# Mutating an antibody Fv against a Mucilaginibacter sigma-70 region 2 protein

The target was an RNA polymerase sigma-70 region 2 domain-containing protein from Mucilaginibacter.

Target sequence: MKIYPAGTRISDADLCPLIRCDEKKGAGMLYDAYANFLFLNIMRKVQNRELAERLLEETFKKVWHSIPDYKINKERIYTWMKAIADDLAKHALSQLNK

Starting Fv: VH: EVQLVQSGAEVKKPGESLKISCRGSGYSSTGTLLGWVRQMPGKGLEWMGIISLDYLYTRYSPSFQGQVTISADKSINTAYLQWSSLKASDTAMYYCARHLNVTDSDYNNFNYWGQGTLVTVSS VL: DIQMTQSPSSLSASVGDRVTITCRASQSEDGFINWYQQKPGKTPKLLIYADDELQSGVPSRFSGSGSGTDFTLTISSLQPEDFATYYCQQLLAENMYSFGQGTKVEIK

Predicted complex (target, then binder):
Amino acid sequence: MKIYPAGTRISDADLCPLIRCDEKKGAGMLYDAYANFLFLNIMRKVQNRELAERLLEETFKKVWHSIPDYKINKERIYTWMKAIADDLAKHALSQLNK
Amino acid sequence: EVQLVQSGAEVKKPGESLKISCRGSGYSSTGTLLGWVRQMPGKGLEWMGIISLDYLYTRYSPSFQGQVTISADKSINTAYLQWSSLKASDTAMYYCARHLNVTDSDYNNFNYWGQGTLVTVSS
Amino acid sequence: DIQMTQSPSSLSASVGDRVTITCRASQSEDGFINWYQQKPGKTPKLLIYADDELQSGVPSRFSGSGSGTDFTLTISSLQPEDFATYYCQQLLAENMYSFGQGTKVEIK
């Protein structure tokens, strides 16, 4: 098992399985690193555990389908993933206000 | 019941190597991160780094990068903290702590702590 | 780089007093704040997580508040068992889990 380099980022070598190889390992590493923080951010917005769990699942579905569009030199992967989660949470909240 | 059990106290001399352990039980290694925290005598808590038990990737505080090695053995749900050459300034209490797994009903970070391992380095 | 500034470094108070401890993050509004209690010779105990969520089994006299860069732990009515050192910790997804330097609460 490869150990991530210092400095808080998933390395390019570890991103390859997430982007090109679509392997269970790469998806698991991304989830393990960031799911807790995405969940807490969603919870902060929606204040509903069951909804936040569903939104977290939807966030990762979108992340996985959109990861070929992620540009490592423009932003950190967590920032990109959080933007997806925030958008989904805003959308869900607007539906509840109807 | 979640438990983190650390290896026993160590008395060492400068220049010696050391590897201390933190064995977890009562939870799945999937999605679990274990962190190491140093507390020097009379001082506050310092985050040292974390490791994924499932994928074995590590993240270090900048203050500790290159100073220690964090590793794990997934098969026995155990994390390790290791020095290749101890210094007197490494004298401290070392705690392991569990980072919250999102799939648990209790998703707070660092909710469970080991009992600590006292490391004393003196000539 | 994230720096946590905790104040005061120590305080003296009487049983029944309202105690307020503050913690300021130098940057980042995306982090989450945890609060811990540590008694001499004991392991740290989580009190508050995710800024303001009370940990199970922690008395309701403890509360967390704040947003952005400024956060507060409040003990509404200090009890004899609350004399301890308190730490804030900021958690960021990118592996910055900085602790404040601690606040020692002593009996007057």

Numbering runs sequentially along each chain, and antibody residues are marked heavy or light. The site was largely helical, with a hydrophobic patch around target F37, F39 and L40. Nearby lay acidic target D32 and basic target R44, R76 and K82.

Each mutant was compared with the template, the best design up to that point. All structures and binding effects here were computed, and none was measured.

## Heavy H99->P

Heavy H99, in CDR-H3, formed a hydrogen bond with target N36. The proline mutant ranked about level with the template, which was retained. Proline found no stable partner, the pose shifted, and light E94 settled against target Y34. The histidine's bond seemed dispensable, or its loss was offset.

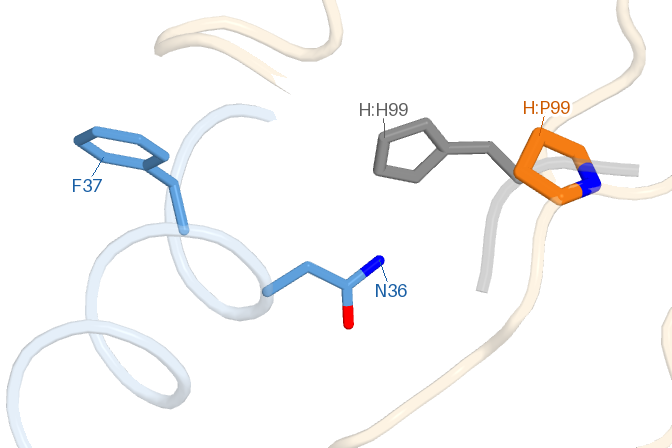
Heavy H99->P near target N36 and F37, with the old side chain gray, the new one orange and target residues blue. Here and below, any dashes link polar atoms that lie close in one sampled model; the description keeps to bonds found in a majority of the models.

## Heavy Y55->N and V102->P

Heavy Y55, in CDR-H2, lay against target K25, G28, M29 and D32. Heavy V102, in CDR-H3, touched target A35, N36 and F39, with a backbone hydrogen bond to N36. Together the mutations ranked lower.

In a shifted pose, asparagine hydrogen-bonded to target G28 and D32, while proline kept the packing but lost the backbone bond. Losing either that bond or the aromatic ring could have been responsible.

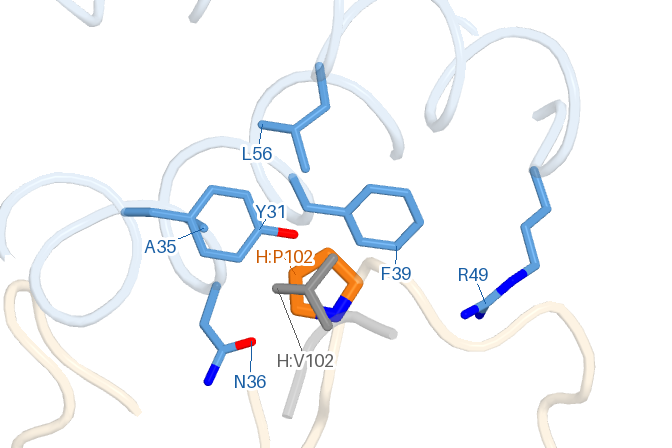
Heavy V102->P beside target A35, N36, F39 and L56.

## Heavy L100->F and light L91->V

The backbone of heavy L100, in CDR-H3, bonded to target N36, and light L91, in CDR-L3, touched target F37. This pair ranked below the template. Both contacts survived and phenylalanine added packing against target N36 and L40, but heavy Y57 lost its hold on target D32 and A33. That loss may have outweighed the gain.

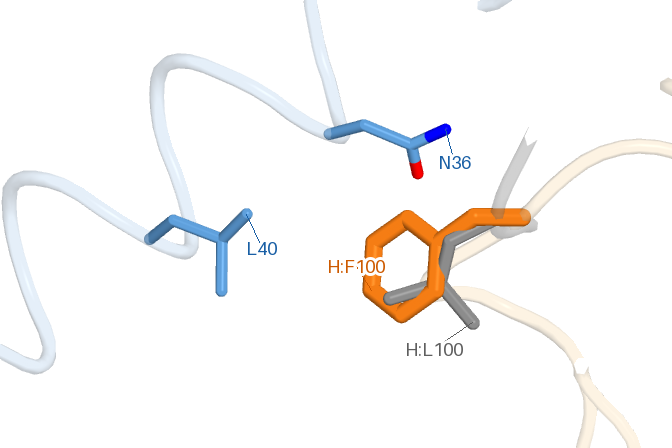
Heavy L100->F with target N36 and L40.

## Heavy S52->M

Heavy S52, in CDR-H2, was hydrogen-bonded to target D32. Methionine ranked higher, and this mutant became the template.

The longer, nonpolar side chain rested against target M29 and D32. Heavy Y57 meanwhile left target D32 and A33 to pack against I10 and hydrogen-bond with D14 and the S11 backbone. The benefit probably came from both the new packing and this rearranged neighbor.

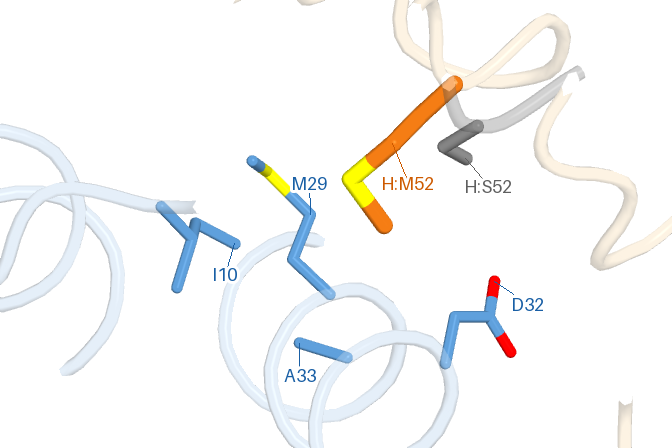
Heavy S52->M among target I10, M29, D32 and A33.

## Light G31->S and A93->I

Light G31, in CDR-L1, bonded through its backbone to target R44. Light A93, in CDR-L3, did likewise with target R9 and touched Y34, F37 and Y78. The double mutant ranked far lower.

Serine preserved the bond to target R44, but isoleucine lost target R9 and F37. Both mutations added bulk, so crowding was plausible at either position.

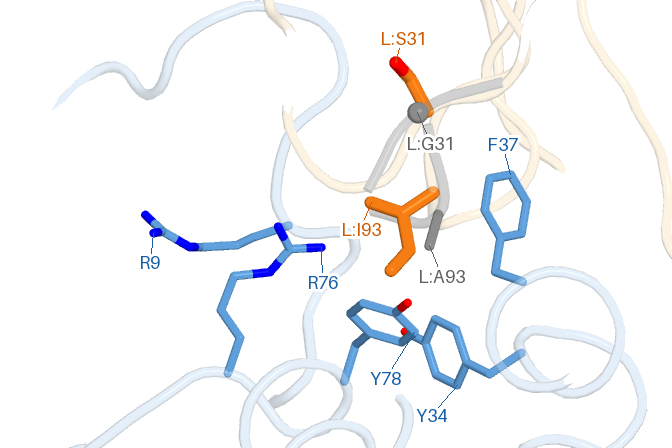
Light A93->I and G31->S, with target R9, Y34, F37 and Y78.

## Light N95->Q and M96->G

In CDR-L3, light N95 only grazed target G7, T8 and R9. Light M96 packed against target G7 and T8 and shared a backbone hydrogen bond with G7. The mutant ranked higher, so both mutations joined heavy S52->M in the template.

Both new residues bonded to target T8 through their backbones, and heavy T103 gained packing against target A35 and F39. Glycine's flexibility may have helped the loops fit together, though neither mutation was tested alone.

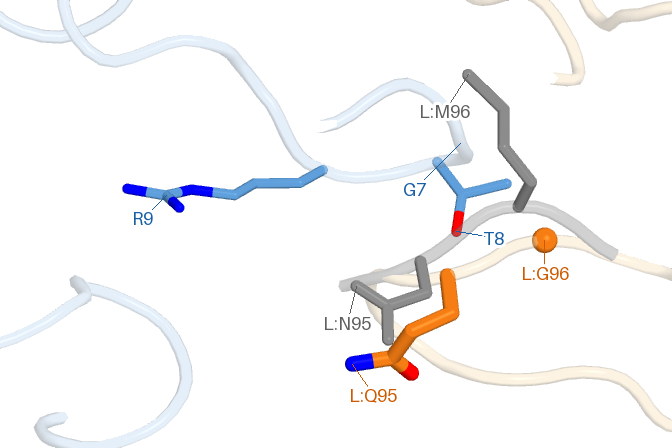
Light M96->G and N95->Q beside target G7, T8 and R9.

## Heavy Y57->R and light F32->I

Heavy Y57, in CDR-H2, contacted target I10, D14 and M29, with hydrogen bonds to S11 and D14. Light F32, in CDR-L1, covered target F37 and L40. A much lower ranking followed.

Arginine formed a salt bridge with target D14 but gave up the tyrosine's other contacts, while isoleucine still reached target F37 and L40. The charge pair apparently could not compensate for removing the rings.

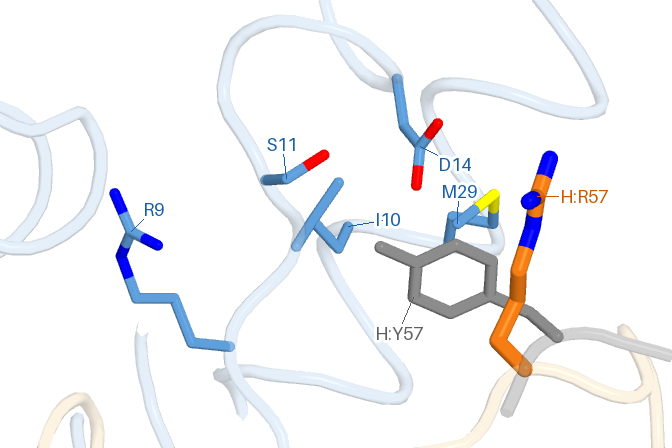
Heavy Y57->R near target I10, S11, D14 and M29.

## Light E29->R

Light E29, in CDR-L1, made a salt bridge with target K82 and backbone hydrogen bonds to target N41 and R44. With its charge reversed, the mutant ranked far lower. Arginine held no lasting contact, probably because this basic part of the target repelled it.

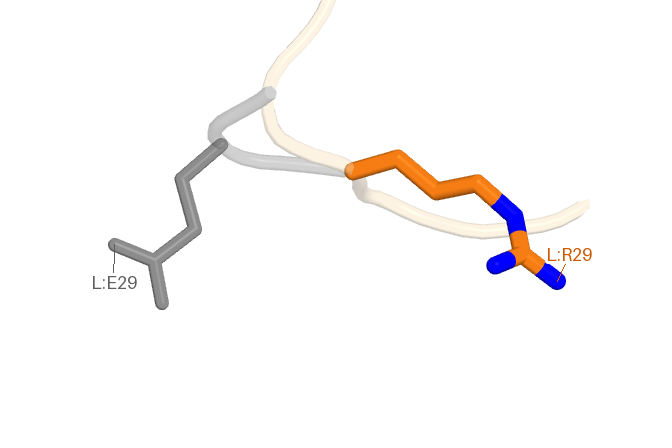
Light E29->R, with the old binder overlaid on the new pose and no target residue close enough to draw.

## Light A93->I

In the current template, light A93 touched target F37 and Y78, and its backbone bonded to target T8. Isoleucine on its own ranked lower. It added packing against target R9 and Y34, but the backbone bond vanished, the pose moved, and heavy Y55 lost target K25 and G28. Alanine likely allowed a fit that the branched side chain disturbed.

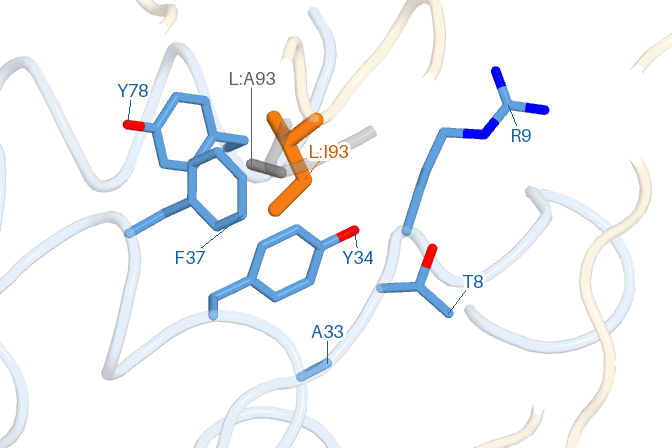
Light A93->I among target T8, R9, Y34, F37 and Y78.

## Light F32->P

The ring of light F32 rested on target F37 and L40. Proline ranked far below the template. It reached only target F37, suggesting that it covered the hydrophobic patch poorly, and its rigid backbone may also have distorted CDR-L1.

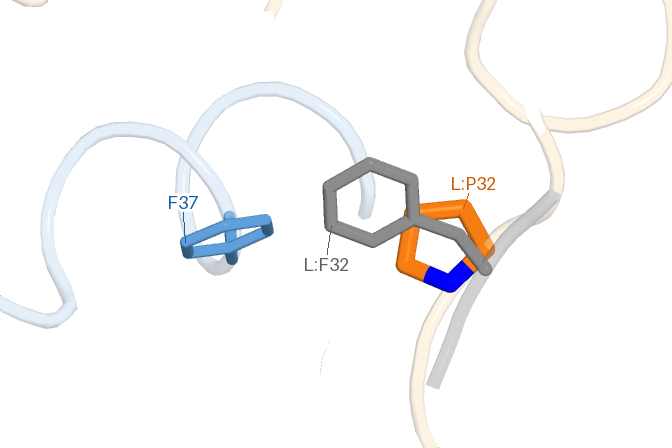
Light F32->P near target F37, with the old binder overlaid on the new pose.

## Heavy L100->M

Heavy L100 engaged target N36 through a backbone hydrogen bond. The ranking was essentially unchanged, and the template kept leucine. Methionine made no persistent contact, so that bond probably contributed little.

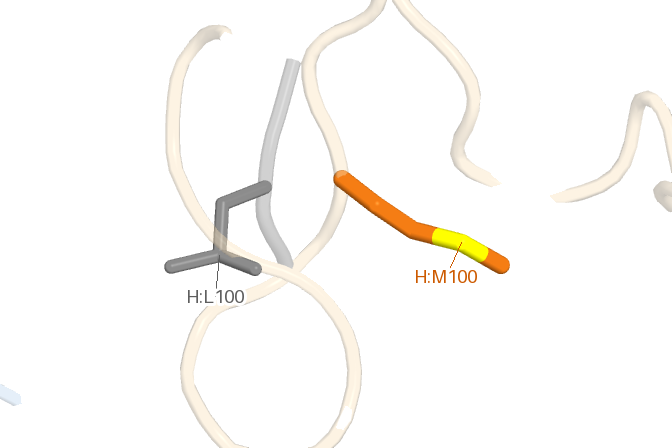
Heavy L100->M, with no target residue near enough to show.

## Heavy L33->F and N101->L

Heavy L33, in CDR-H1, brushed target D32, and heavy N101, in CDR-H3, scarcely reached target N36. This combination ranked much lower.

Phenylalanine packed against target D32 and leucine against target F37, but the pose shifted and heavy Y57 lost target D14. Filling apparent gaps may have displaced more useful contacts.

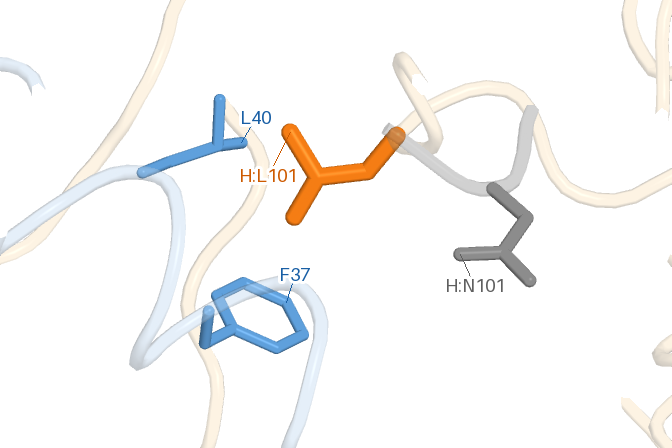
Heavy N101->L near target F37 and L40, with the old binder overlaid on the new pose.

## Heavy Y55->F

Heavy Y55 lay along target K25, G28 and M29. Without its hydroxyl, the design ranked lower. Phenylalanine kept the same partners, while heavy T103 lost target A35. These contacts did not clearly explain the drop.

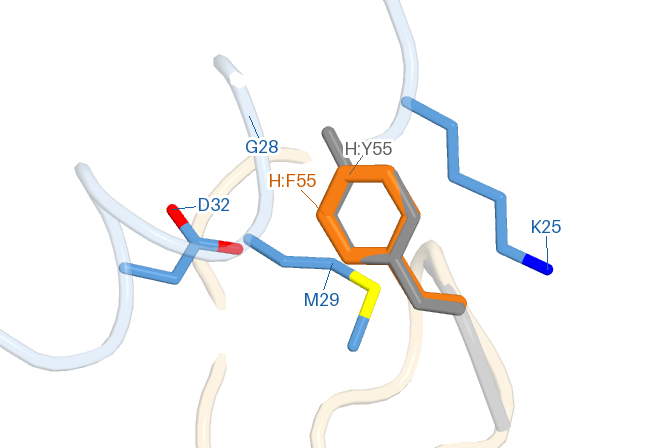
Heavy Y55->F beside target K25, G28, M29 and D32.

## Light G31->Y

Light G31 held target R44 by a backbone hydrogen bond. The tyrosine mutant ranked far lower. The bond remained, but the pose changed and heavy T103 lost target A35 and L56. As with the earlier serine, the loop may have needed glycine's small size or backbone freedom.

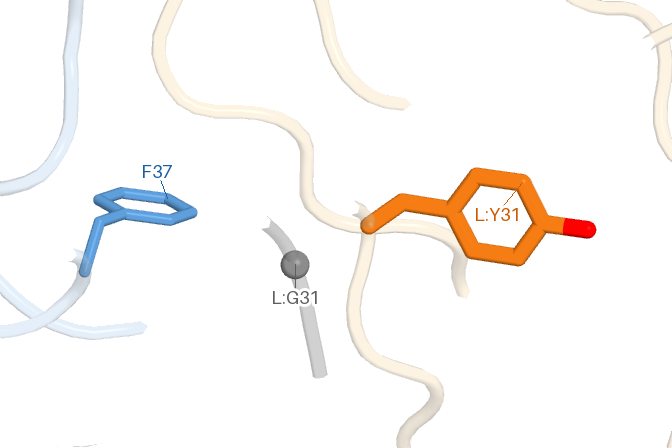
Light G31->Y with target F37.

## Heavy D104->H

Heavy D104, in CDR-H3, made only glancing contact with target R49. Histidine ranked lower. It packed against target E53, while heavy V102 lost its backbone bonds to target N36 and R49 and its packing against L40. Aspartate may have helped position the loop beside the target's arginine.

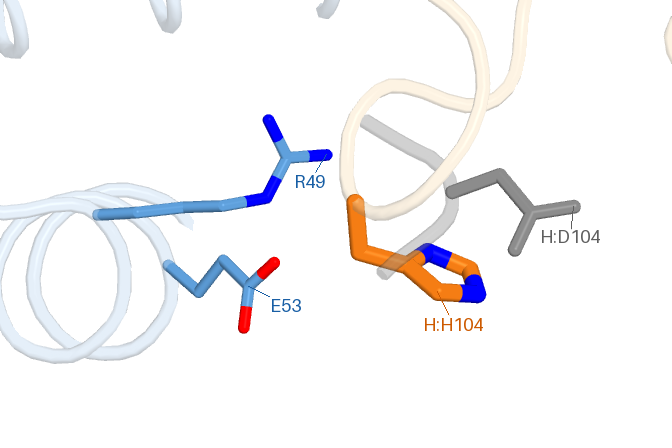
Heavy D104->H near target R49 and E53.

## Light E94->G

Light E94, in CDR-L3, formed salt bridges with target R9 and R76, touched Y78, and paired its backbone with those of T8 and R9. Swapping it for glycine left the mutant ranked far lower. Only a faint contact with target Y34 remained at this position, suggesting that glutamate had anchored the loop.

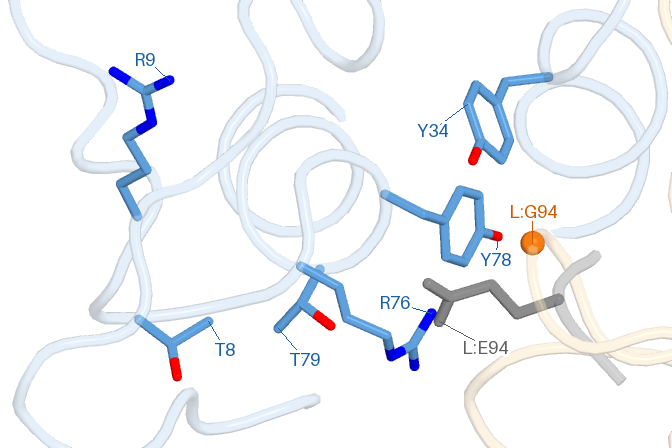
Light E94->G with target T8, R9, Y34, R76 and Y78.

## The final design and what the target favored

The best design carried heavy S52->M with light N95->Q and M96->G. It ranked far higher than the starting Fv, and its interface was predicted with confidence.

Final Fv: VH: EVQLVQSGAEVKKPGESLKISCRGSGYSSTGTLLGWVRQMPGKGLEWMGIIMLDYLYTRYSPSFQGQVTISADKSINTAYLQWSSLKASDTAMYYCARHLNVTDSDYNNFNYWGQGTLVTVSS VL: DIQMTQSPSSLSASVGDRVTITCRASQSEDGFINWYQQKPGKTPKLLIYADDELQSGVPSRFSGSGSGTDFTLTISSLQPEDFATYYCQQLLAEQGYSFGQGTKVEIK

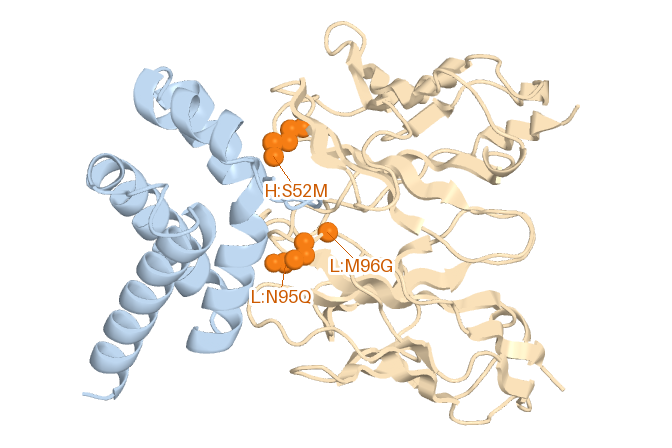
The final complex, with the target pale blue, the binder pale orange and side chains that differ from the start as orange spheres.

On the light chain, the predictions favored acidic side chains at 29 and 94, facing target K82 and target R9 and R76 respectively, and phenylalanine at 32 over target F37 and L40. They preferred small residues at light 31 and 93, and the light Q95 and G96 pair, whose backbones met target T8.

On the heavy chain, they favored methionine at 52, tyrosine at 55 along target K25, G28 and M29, and tyrosine at 57 against target I10 and D14. Aspartate was preferred at heavy 104, whereas heavy 99 and 100 each tolerated a substitution.

The predictions argued against removing the acidic anchors, giving up aromatic packing, or adding bulk that moved the pose. New contacts at a mutated position often came with losses elsewhere in the interface.